Q: The target is a FAS1-like dehydratase domain-containing protein from Pseudomonadota.

Its sequence: MADKNLISRSLGVTTAEVEKGRLRFFAKAIGETDPVYLDETAARAAGYRSLPVPPTFLLCLESEGRNPQAIVEDVMGFDLGRILHAEQAFEYHRMAFAGDVLTFDTRVADVYEKKGGALQFVVQQTRVTNQDGEHIADLRSSLVQR

The starting design, a 70-residue minibinder: MRLAFRARSKDPTRNNLEVEFDVVVERLPSGSVRLTITPVDEDAFDSSESLLSLGVGIPGDESAFREVWR

Predicted structure:
Amino acid sequence: MADKNLISRSLGVTTAEVEKGRLRFFAKAIGETDPVYLDETAARAAGYRSLPVPPTFLLCLESEGRNPQAIVEDVMGFDLGRILHAEQAFEYHRMAFAGDVLTFDTRVADVYEKKGGALQFVVQQTRVTNQDGEHIADLRSSLVQR
Amino acid sequence: MRLAFRARSKDPTRNNLEVEFDVVVERLPSGSVRLTITPVDEDAFDSSESLLSLGVGIPGDESAFREVWR
């Protein structure tokens, strides 16, 4: 049922640049109007070295580098059509900005079951580092198959 | 500092279905800041990237994060 041998299994490493156009598009898509996220001059006036990354944006970058069907179906044995996102967490240690090159290192952090195996959970954790090797954030995604 | 609230949003990829999330933003003893987003029920999330490929805005999460970060 829950295959504890999957814990610590690497799900891949990807790298992405934080591009200003993508940051602006994301901010508009989620309805963020604070000029700090849209206008680099405003961001620098607020003390940032460029457009700061809003907290949920890292998941967009992380997901672009992955094939969720391959990870969910091939590694975990889950049926993609039966999966829900039970929880998403972001733990930030350092802010990221436009122009940063971020590395996303994702591993299985936990697998477990509830309700006698009717609910199967996989927890993925992603370590995010920048071009200088600095630890930016940890992303934690809990997926459940019902 | 810890802020916790329920956010309501509409998912344009699902005919503007109204969805609710529990959002917690807190500064941890280590000094890091954690943002946790949990759907109130299973209809709030879709595992196929739709939540964070941005069919759904989560009102207040960015401002709460910035407040705790400072």
């Amino acid at each position: 049922m829950a295959d504890k041998n999957l814990i610590s299994r690497s799900l891949g490493v990807t790298t992405a640049e934080v591009e200003k156009g993508r940051l602006r598009f994301f901010a508009k898509a989620i309805g963020e109007t604070d000029p700090v996220y849209l206008d680099e001059t405003a961001a620098r006036a607020a003390g940032y070295r460029s457009l700061p990354v809003p907290p949920t944006f890292l998941l967009c970058l992380e997901s672009e580098g992955r094939n969720p069907q391959a990870i969910v179906e091939d590694v975990m044995g889950f049926d993609l059509g039966r999966i829900l996102h039970a929880e998403q967490a972001f733990e930030y240690h350092r802010m990221a900005f436009a122009g940063d090159v971020l590395t996303f290192d994702t591993r299985v952090a936990d697998v477990y079951e509830k309700k006698g195996g009717a609910l199967q959970f996989v927890v993925q954790q992603t370590r995010v580092t920048n071009q200088d090797g600095e630890h930016i954030a940890d992303l934690r995604s809990s997926l459940v198959q019902r | 500092m810890r802020l916790a609230f329920r956010a309501r949003s509409k998912d344009p990829t699902r005919n503007n279905l109204e969805v609710e999330f529990d959002v917690v933003v807190e500064r941890l003893p280590s000094g890091s800041v954690r943002l946790t987003i949990t759907p109130v029920d299973e209809d709030a999330f879709d595992s196929s990237e739709s939540l964070l490929s941005l069919g759904v805005g989560i009102p207040g999460d960015e401002s709460a994060f910035r407040e705790v970060w400072r």

How does the binder sit?

A: Its third strand pairs with a target strand, making backbone hydrogen bonds from Val33, Leu35 and Ile37 to the target's Tyr92, Phe90 and Gln88. Its first helix rests Phe45 on target His85, while its second brings Glu62, Phe65, Arg66 and Trp69 against a surface that includes target Tyr37, Pro55 and Tyr92. Every structure and outcome here reflects a computed view of the interface, not a laboratory measurement.

Q: With that design as the template, what does the binder swap Arg70→Val do?

A: Arg70 ends the chain and has no steady contact with the target. The mutant is predicted to bind more weakly. Valine makes no lasting contact either, and although binder Ser32 moves its hydrogen bond from target Glu91 to His93, the contacts offer no clear explanation.

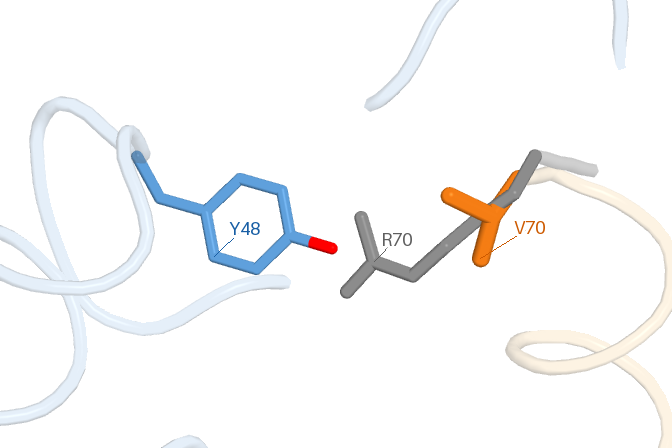
Binder Arg70→Val near target Tyr48, with the old side chain gray, the new one orange and the target's residues blue. Dashes in these pictures mark polar contacts in a single prediction; only those that persist from model to model count as bonds in the text.

Q: And Ser32→Glu, in the third strand?

A: Ser32 hydrogen-bonds to target Glu91 and lies against both it and His93. Here the prediction is for much weaker binding, with no reliable placement of the binder. A longer, negatively charged side chain may be crowded and repelled by target Glu91.

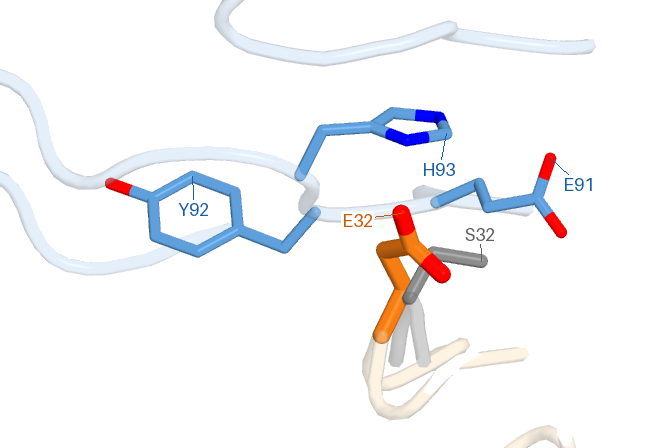
Binder Ser32→Glu beside target Glu91, Tyr92 and His93.

Q: What about Glu62→Ser, in the second helix?

A: Glu62 touches target Ile30 and Pro55 and hydrogen-bonds to Thr56. With serine, the design is predicted to bind about as tightly, so the template stays. Ser62 leans on target Tyr37 and makes a backbone hydrogen bond to it, perhaps offsetting the lost contacts, which include binder Arg66's salt bridge to target Glu32.

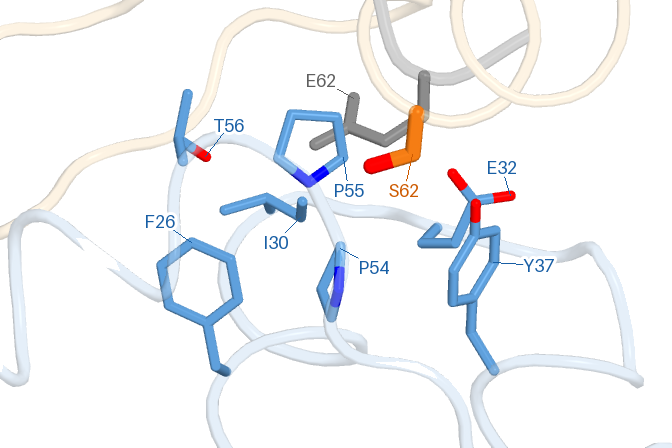
Binder Glu62→Ser among target Ile30, Tyr37, Pro55 and Thr56.

Q: Suppose the swap is Glu62→Asp.

A: That shortens the side chain reaching target Ile30, Pro55 and Thr56 while keeping its charge. This mutant is predicted to bind more weakly. The binder shifts, and Asp62 lies near target Glu32. Since neutral serine is tolerated, repulsion between the acids seems a likelier cause than shortness alone.

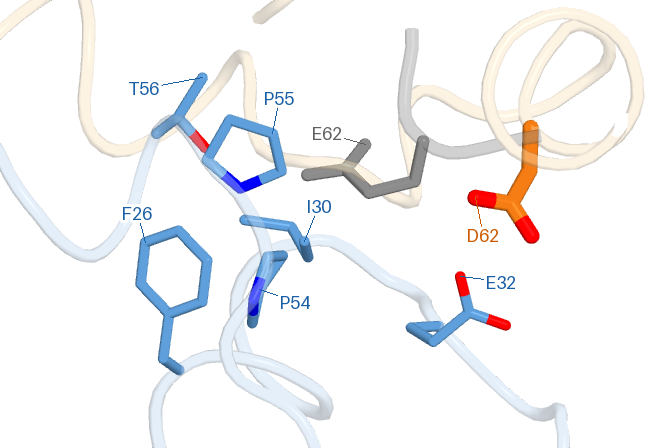
Binder Glu62→Asp with target Ile30, Glu32, Pro55 and Thr56.

Q: How does Leu54→Val fare, in the first helix?

A: Leu54 has no regular partner on the target. Predicted binding is essentially unchanged, and leucine stays. Valine also finds no partner, which suggests that this position contributes little to the interface.

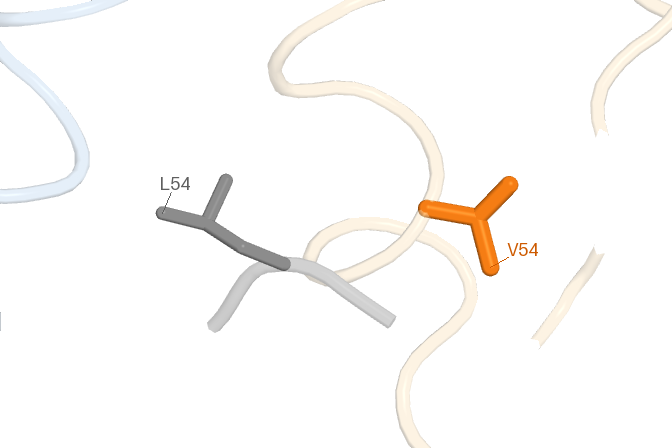
Binder Leu54→Val, with the old binder laid onto the new pose and no target residue close enough to draw.

Q: And Ser48→Leu, in the same helix?

A: Ser48 also lacks a steady target contact. The mutant is predicted to bind much more tightly and becomes the template. Leu48 settles against target His85 and Glu87, and neighboring binder Glu49 now touches and hydrogen-bonds to that histidine. Leucine probably spans a gap that serine cannot, seating the helix against the target strand.

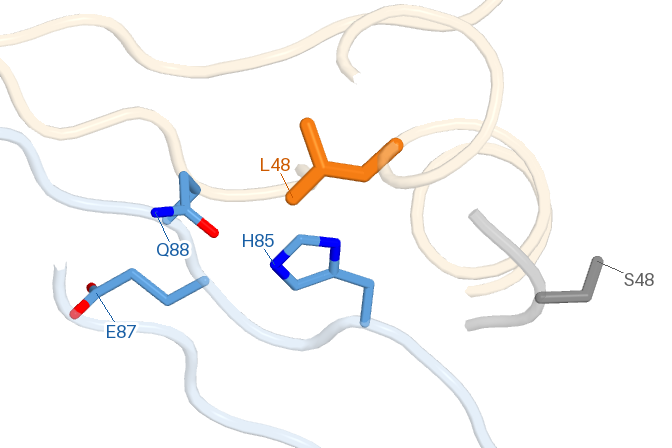
Binder Ser48→Leu by target His85, Glu87 and Gln88, with the old binder laid onto the new pose.

Q: What happens with Leu48→Phe?

A: It replaces the leucine lying on target His85 and Glu87. Compared with the new template, it is predicted to bind far more weakly. Phenylalanine keeps both partners and adds target Gln88, so the contacts alone do not explain the drop. The rigid ring may fit poorly in a space that suits leucine.

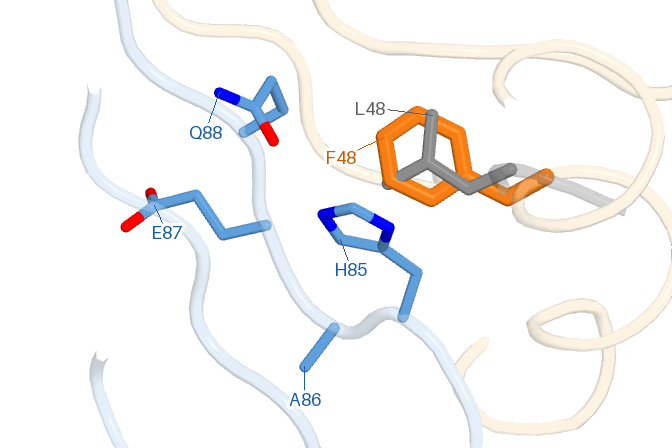
Binder Leu48→Phe against target His85, Ala86, Glu87 and Gln88.

Q: What about Asp46→His, also in the first helix?

A: Asp46 only grazes target Leu84. Binding is expected to stay about the same, and the swap is not kept. Histidine rests more fully on that leucine, but the extra contact apparently adds little.

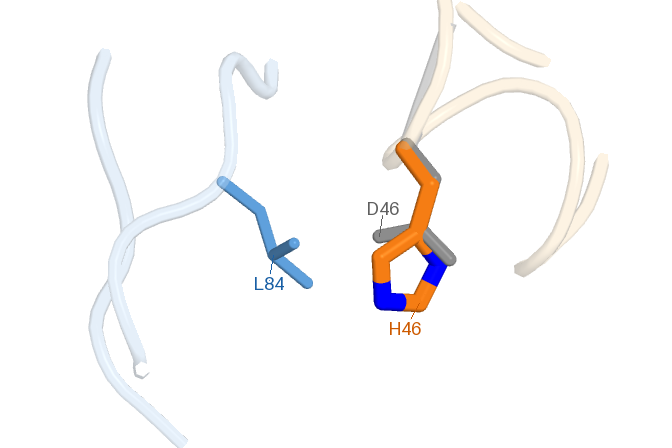
Binder Asp46→His next to target Leu84.

Q: And Glu49→Tyr?

A: In the template, Glu49 touches target His85 and hydrogen-bonds to it. The tyrosine mutant is predicted to bind more tightly, so the template now carries both Leu48 and Tyr49. Tyr49 lies against target Pro68 and His85, with a backbone hydrogen bond to the latter. Binder Phe45 also gains a backbone pairing with target His85, and binder Leu52 reaches target Phe90. The broad ring plausibly bridges the proline and histidine and helps the helix settle.

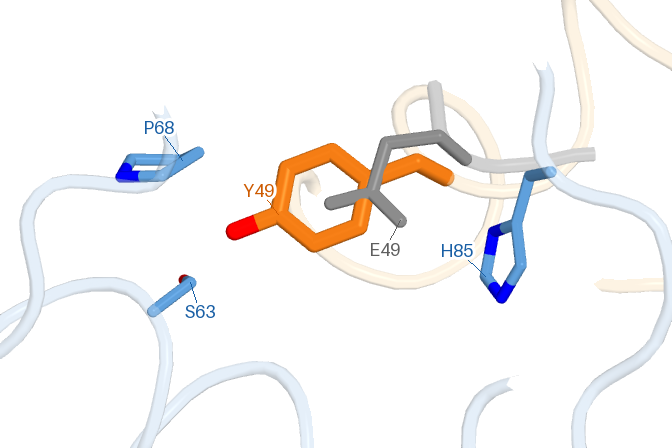
Binder Glu49→Tyr with target Ser63, Pro68 and His85.

Q: Back in the second helix, what does Arg66→Leu do?

A: Arg66 forms a salt bridge with target Glu32 and rests on Tyr37. With leucine there, the binder is predicted to bind more weakly. Leu66 touches target Val36 and Tyr37 but cannot pair with an acid, and binder Leu52 loses target Phe90. The added nonpolar contact seems a poor substitute for the charge pair.

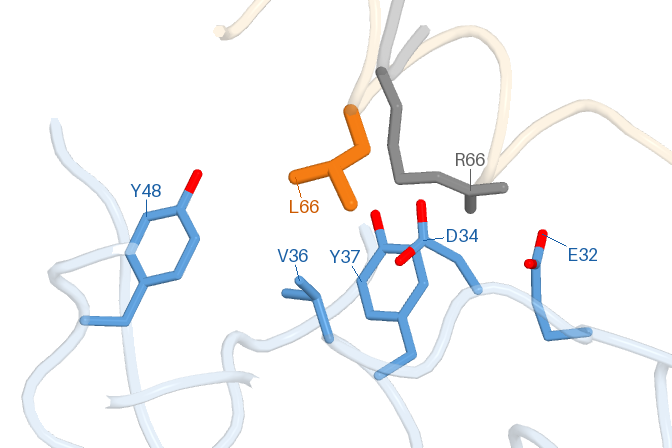
Binder Arg66→Leu near target Glu32, Asp34, Val36 and Tyr37.

Q: How about Pro39→Met, in the third strand?

A: Pro39 sits against target Ala86. Weaker binding is predicted for this swap. Methionine adds contact with target Leu84 and a backbone hydrogen bond with Ala86, and new polar contacts appear elsewhere. However, binder Phe45 loses its hold on target Leu84, His85 and Ala86, so methionine may be displacing a more useful residue.

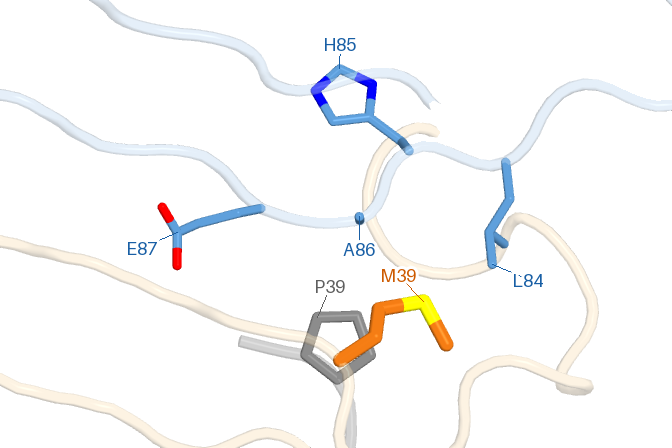
Binder Pro39→Met beside target Leu84, His85, Ala86 and Glu87.

Q: And Leu52→Trp, in the first helix?

A: Leu52 nestles among target Thr56, Leu59, Gln88 and Phe90. The mutant is predicted to bind much more weakly. Tryptophan keeps those partners except Gln88, but binder Phe45 and Tyr49 lose their backbone hydrogen bonds to target His85, and binder Leu48 loses target Glu87. The large ring probably levers the helix out of position.

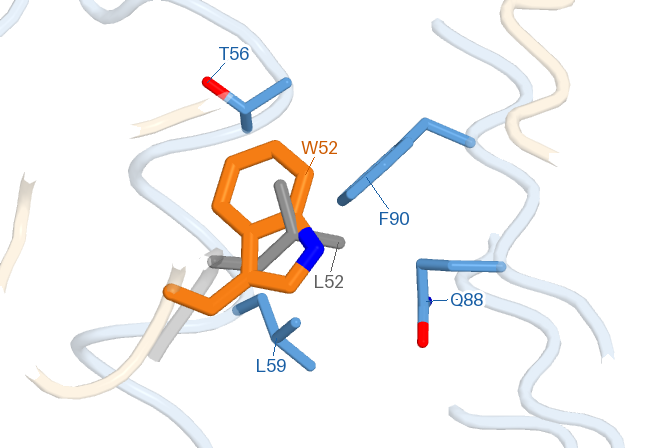
Binder Leu52→Trp among target Thr56, Leu59, Gln88 and Phe90.

Q: What comes of Glu42→Val?

A: Glu42, early in the first helix, makes a salt bridge with target Arg146. The prediction shows no real change in binding, and the template stands. Valine has no steady target contact, and binder Thr38 loses its hydrogen bond to target Glu87. Those polar links may be worth little because water competes for them.

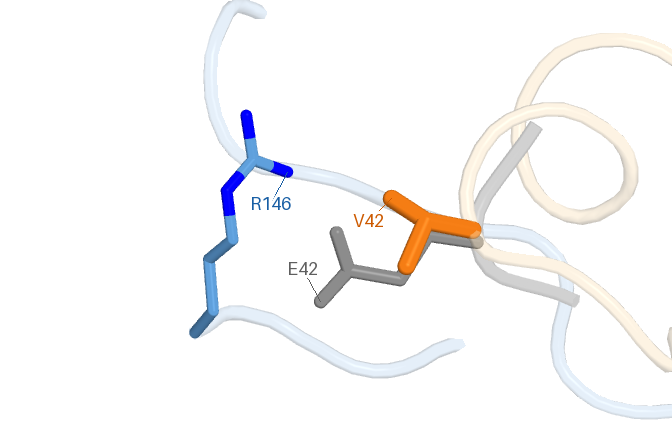
Binder Glu42→Val near target Arg146.

Q: And Phe45→Tyr?

A: Phe45 covers target Leu84 and Ala86 and pairs its backbone with His85. The two versions are predicted to bind about equally, so phenylalanine remains. Tyrosine makes the same contacts, suggesting that the shared ring does the packing and the hydroxyl is merely tolerated.

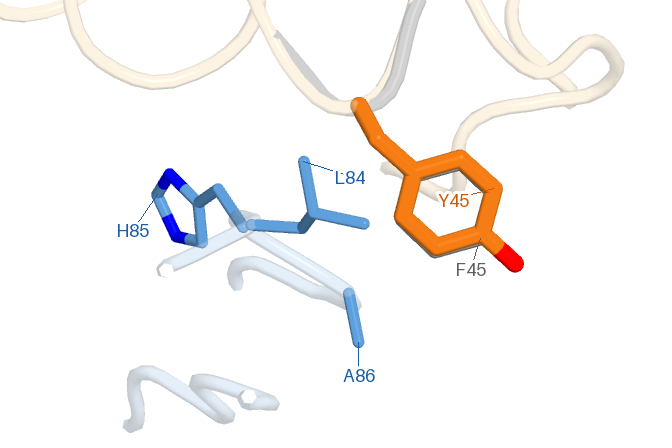
Binder Phe45→Tyr against target Leu84, His85 and Ala86.

Q: How does Arg66→Lys compare?

A: The template's arginine pairs with target Glu32 and leans on Tyr37. Lysine leaves predicted binding about level and is not carried forward. It keeps both contacts and adds a salt bridge to target Asp34, so either positive side chain appears to suit this acidic patch.

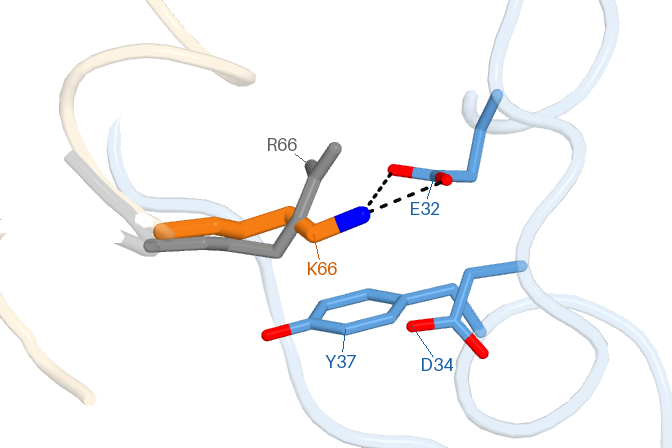
Binder Arg66→Lys with target Glu32, Asp34 and Tyr37.

Q: What about Asp61→Pro, in the second helix?

A: Asp61 just brushes target Thr56. This mutant is predicted to bind more weakly. Proline makes no lasting contact, binder Phe45 loses its backbone bond to target His85, and binder Leu52 leaves target Phe90. Proline restricts the backbone, which may alter how both helices meet the target.

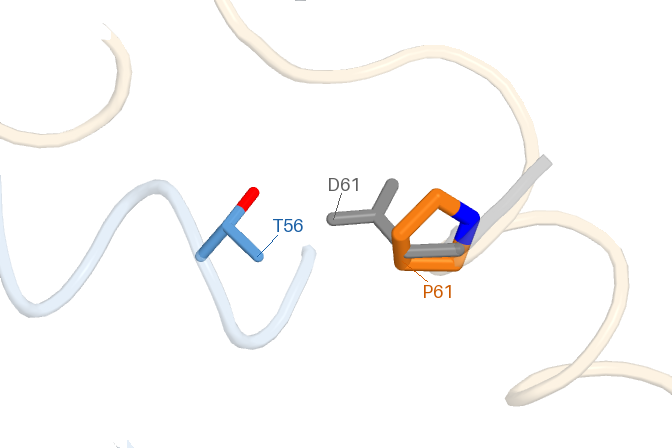
Binder Asp61→Pro near target Thr56.

Q: And Arg66→Met?

A: Again the arginine's partners are target Glu32 and Tyr37. The methionine version is predicted to bind more weakly than the template. It touches target Met95 instead, and binder Glu62 loses its hydrogen bonds to target Thr56. Taken with leucine and lysine, this suggests that position 66 needs positive charge more than length alone.

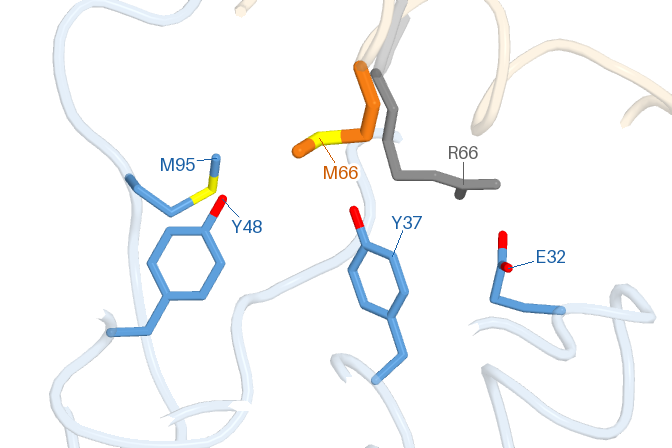
Binder Arg66→Met among target Glu32, Tyr37, Tyr48 and Met95.

Q: What does Tyr49→Leu do?

A: Tyr49 contacts target Pro68 and His85, with a backbone hydrogen bond to the histidine. Predicted binding weakens with leucine. Both interactions with target His85 survive, but the contact with Pro68 goes, supporting the idea that the ring's reach matters.

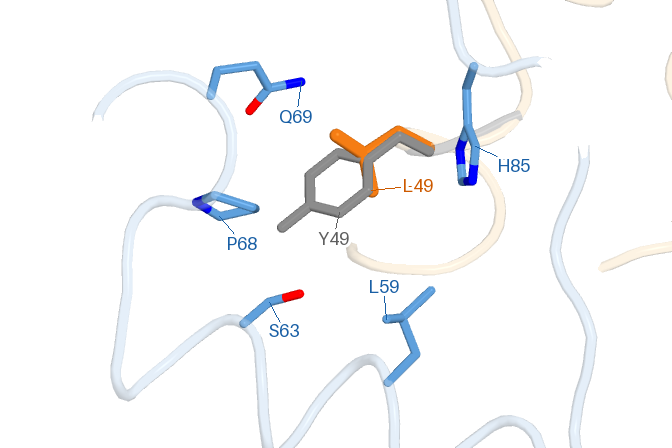
Binder Tyr49→Leu with target Leu59, Ser63, Pro68, Gln69 and His85.

Q: And Val56→His, in the loop between the helices?

A: Val56 makes only glancing contact with target Ala29 and Ile30. The mutant is predicted to bind about as tightly as the template, which keeps valine. Histidine skims the same residues, so neither side chain seems to engage that surface much.

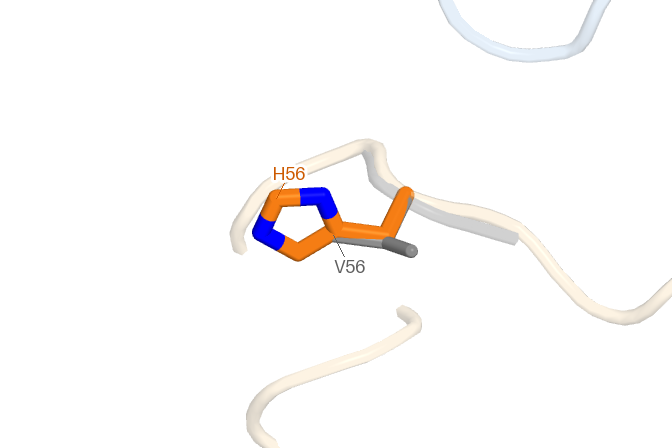
Binder Val56→His, with no target residue close enough to draw.

Q: Which design ranks highest overall?

A: The one carrying Ser48→Leu and Glu49→Tyr. It is predicted to bind much more tightly than the start, and its interface is modelled with confidence.

Its sequence: MRLAFRARSKDPTRNNLEVEFDVVVERLPSGSVRLTITPVDEDAFDSLYSLLSLGVGIPGDESAFREVWR

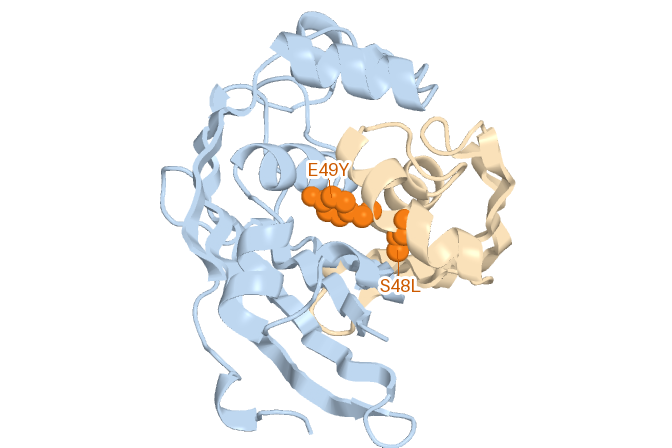
The whole final complex, with the target pale blue, the binder pale orange and the changed side chains, Leu48 and Tyr49, as orange spheres.

Q: So what does this target want from a binder?

A: The predictions favor a strand paired with target Gln88, Phe90 and Tyr92, supported by closely fitted helices. In the binder's first helix, they favor leucine at 48 against target His85 and Glu87, tyrosine at 49 reaching target Pro68, and leucine at 52 beside target Leu59 and Phe90. Either phenylalanine or tyrosine serves at binder position 45. In the second helix, they favor arginine or lysine at 66, facing target Glu32, and accept glutamate or serine at 62. Binder Phe65 and Trp69 cover target Tyr92, though no swap tests them.

On the binder, the predictions argue most strongly against phenylalanine at 48, tryptophan at 52 and glutamate at 32. They also disfavor aspartate at 62, nonpolar residues at 66, leucine at 49, methionine at 39, proline at 61 and, for unclear reasons, valine at 70. An added contact is not enough by itself: the favored side chains reach the target while leaving their neighbors seated.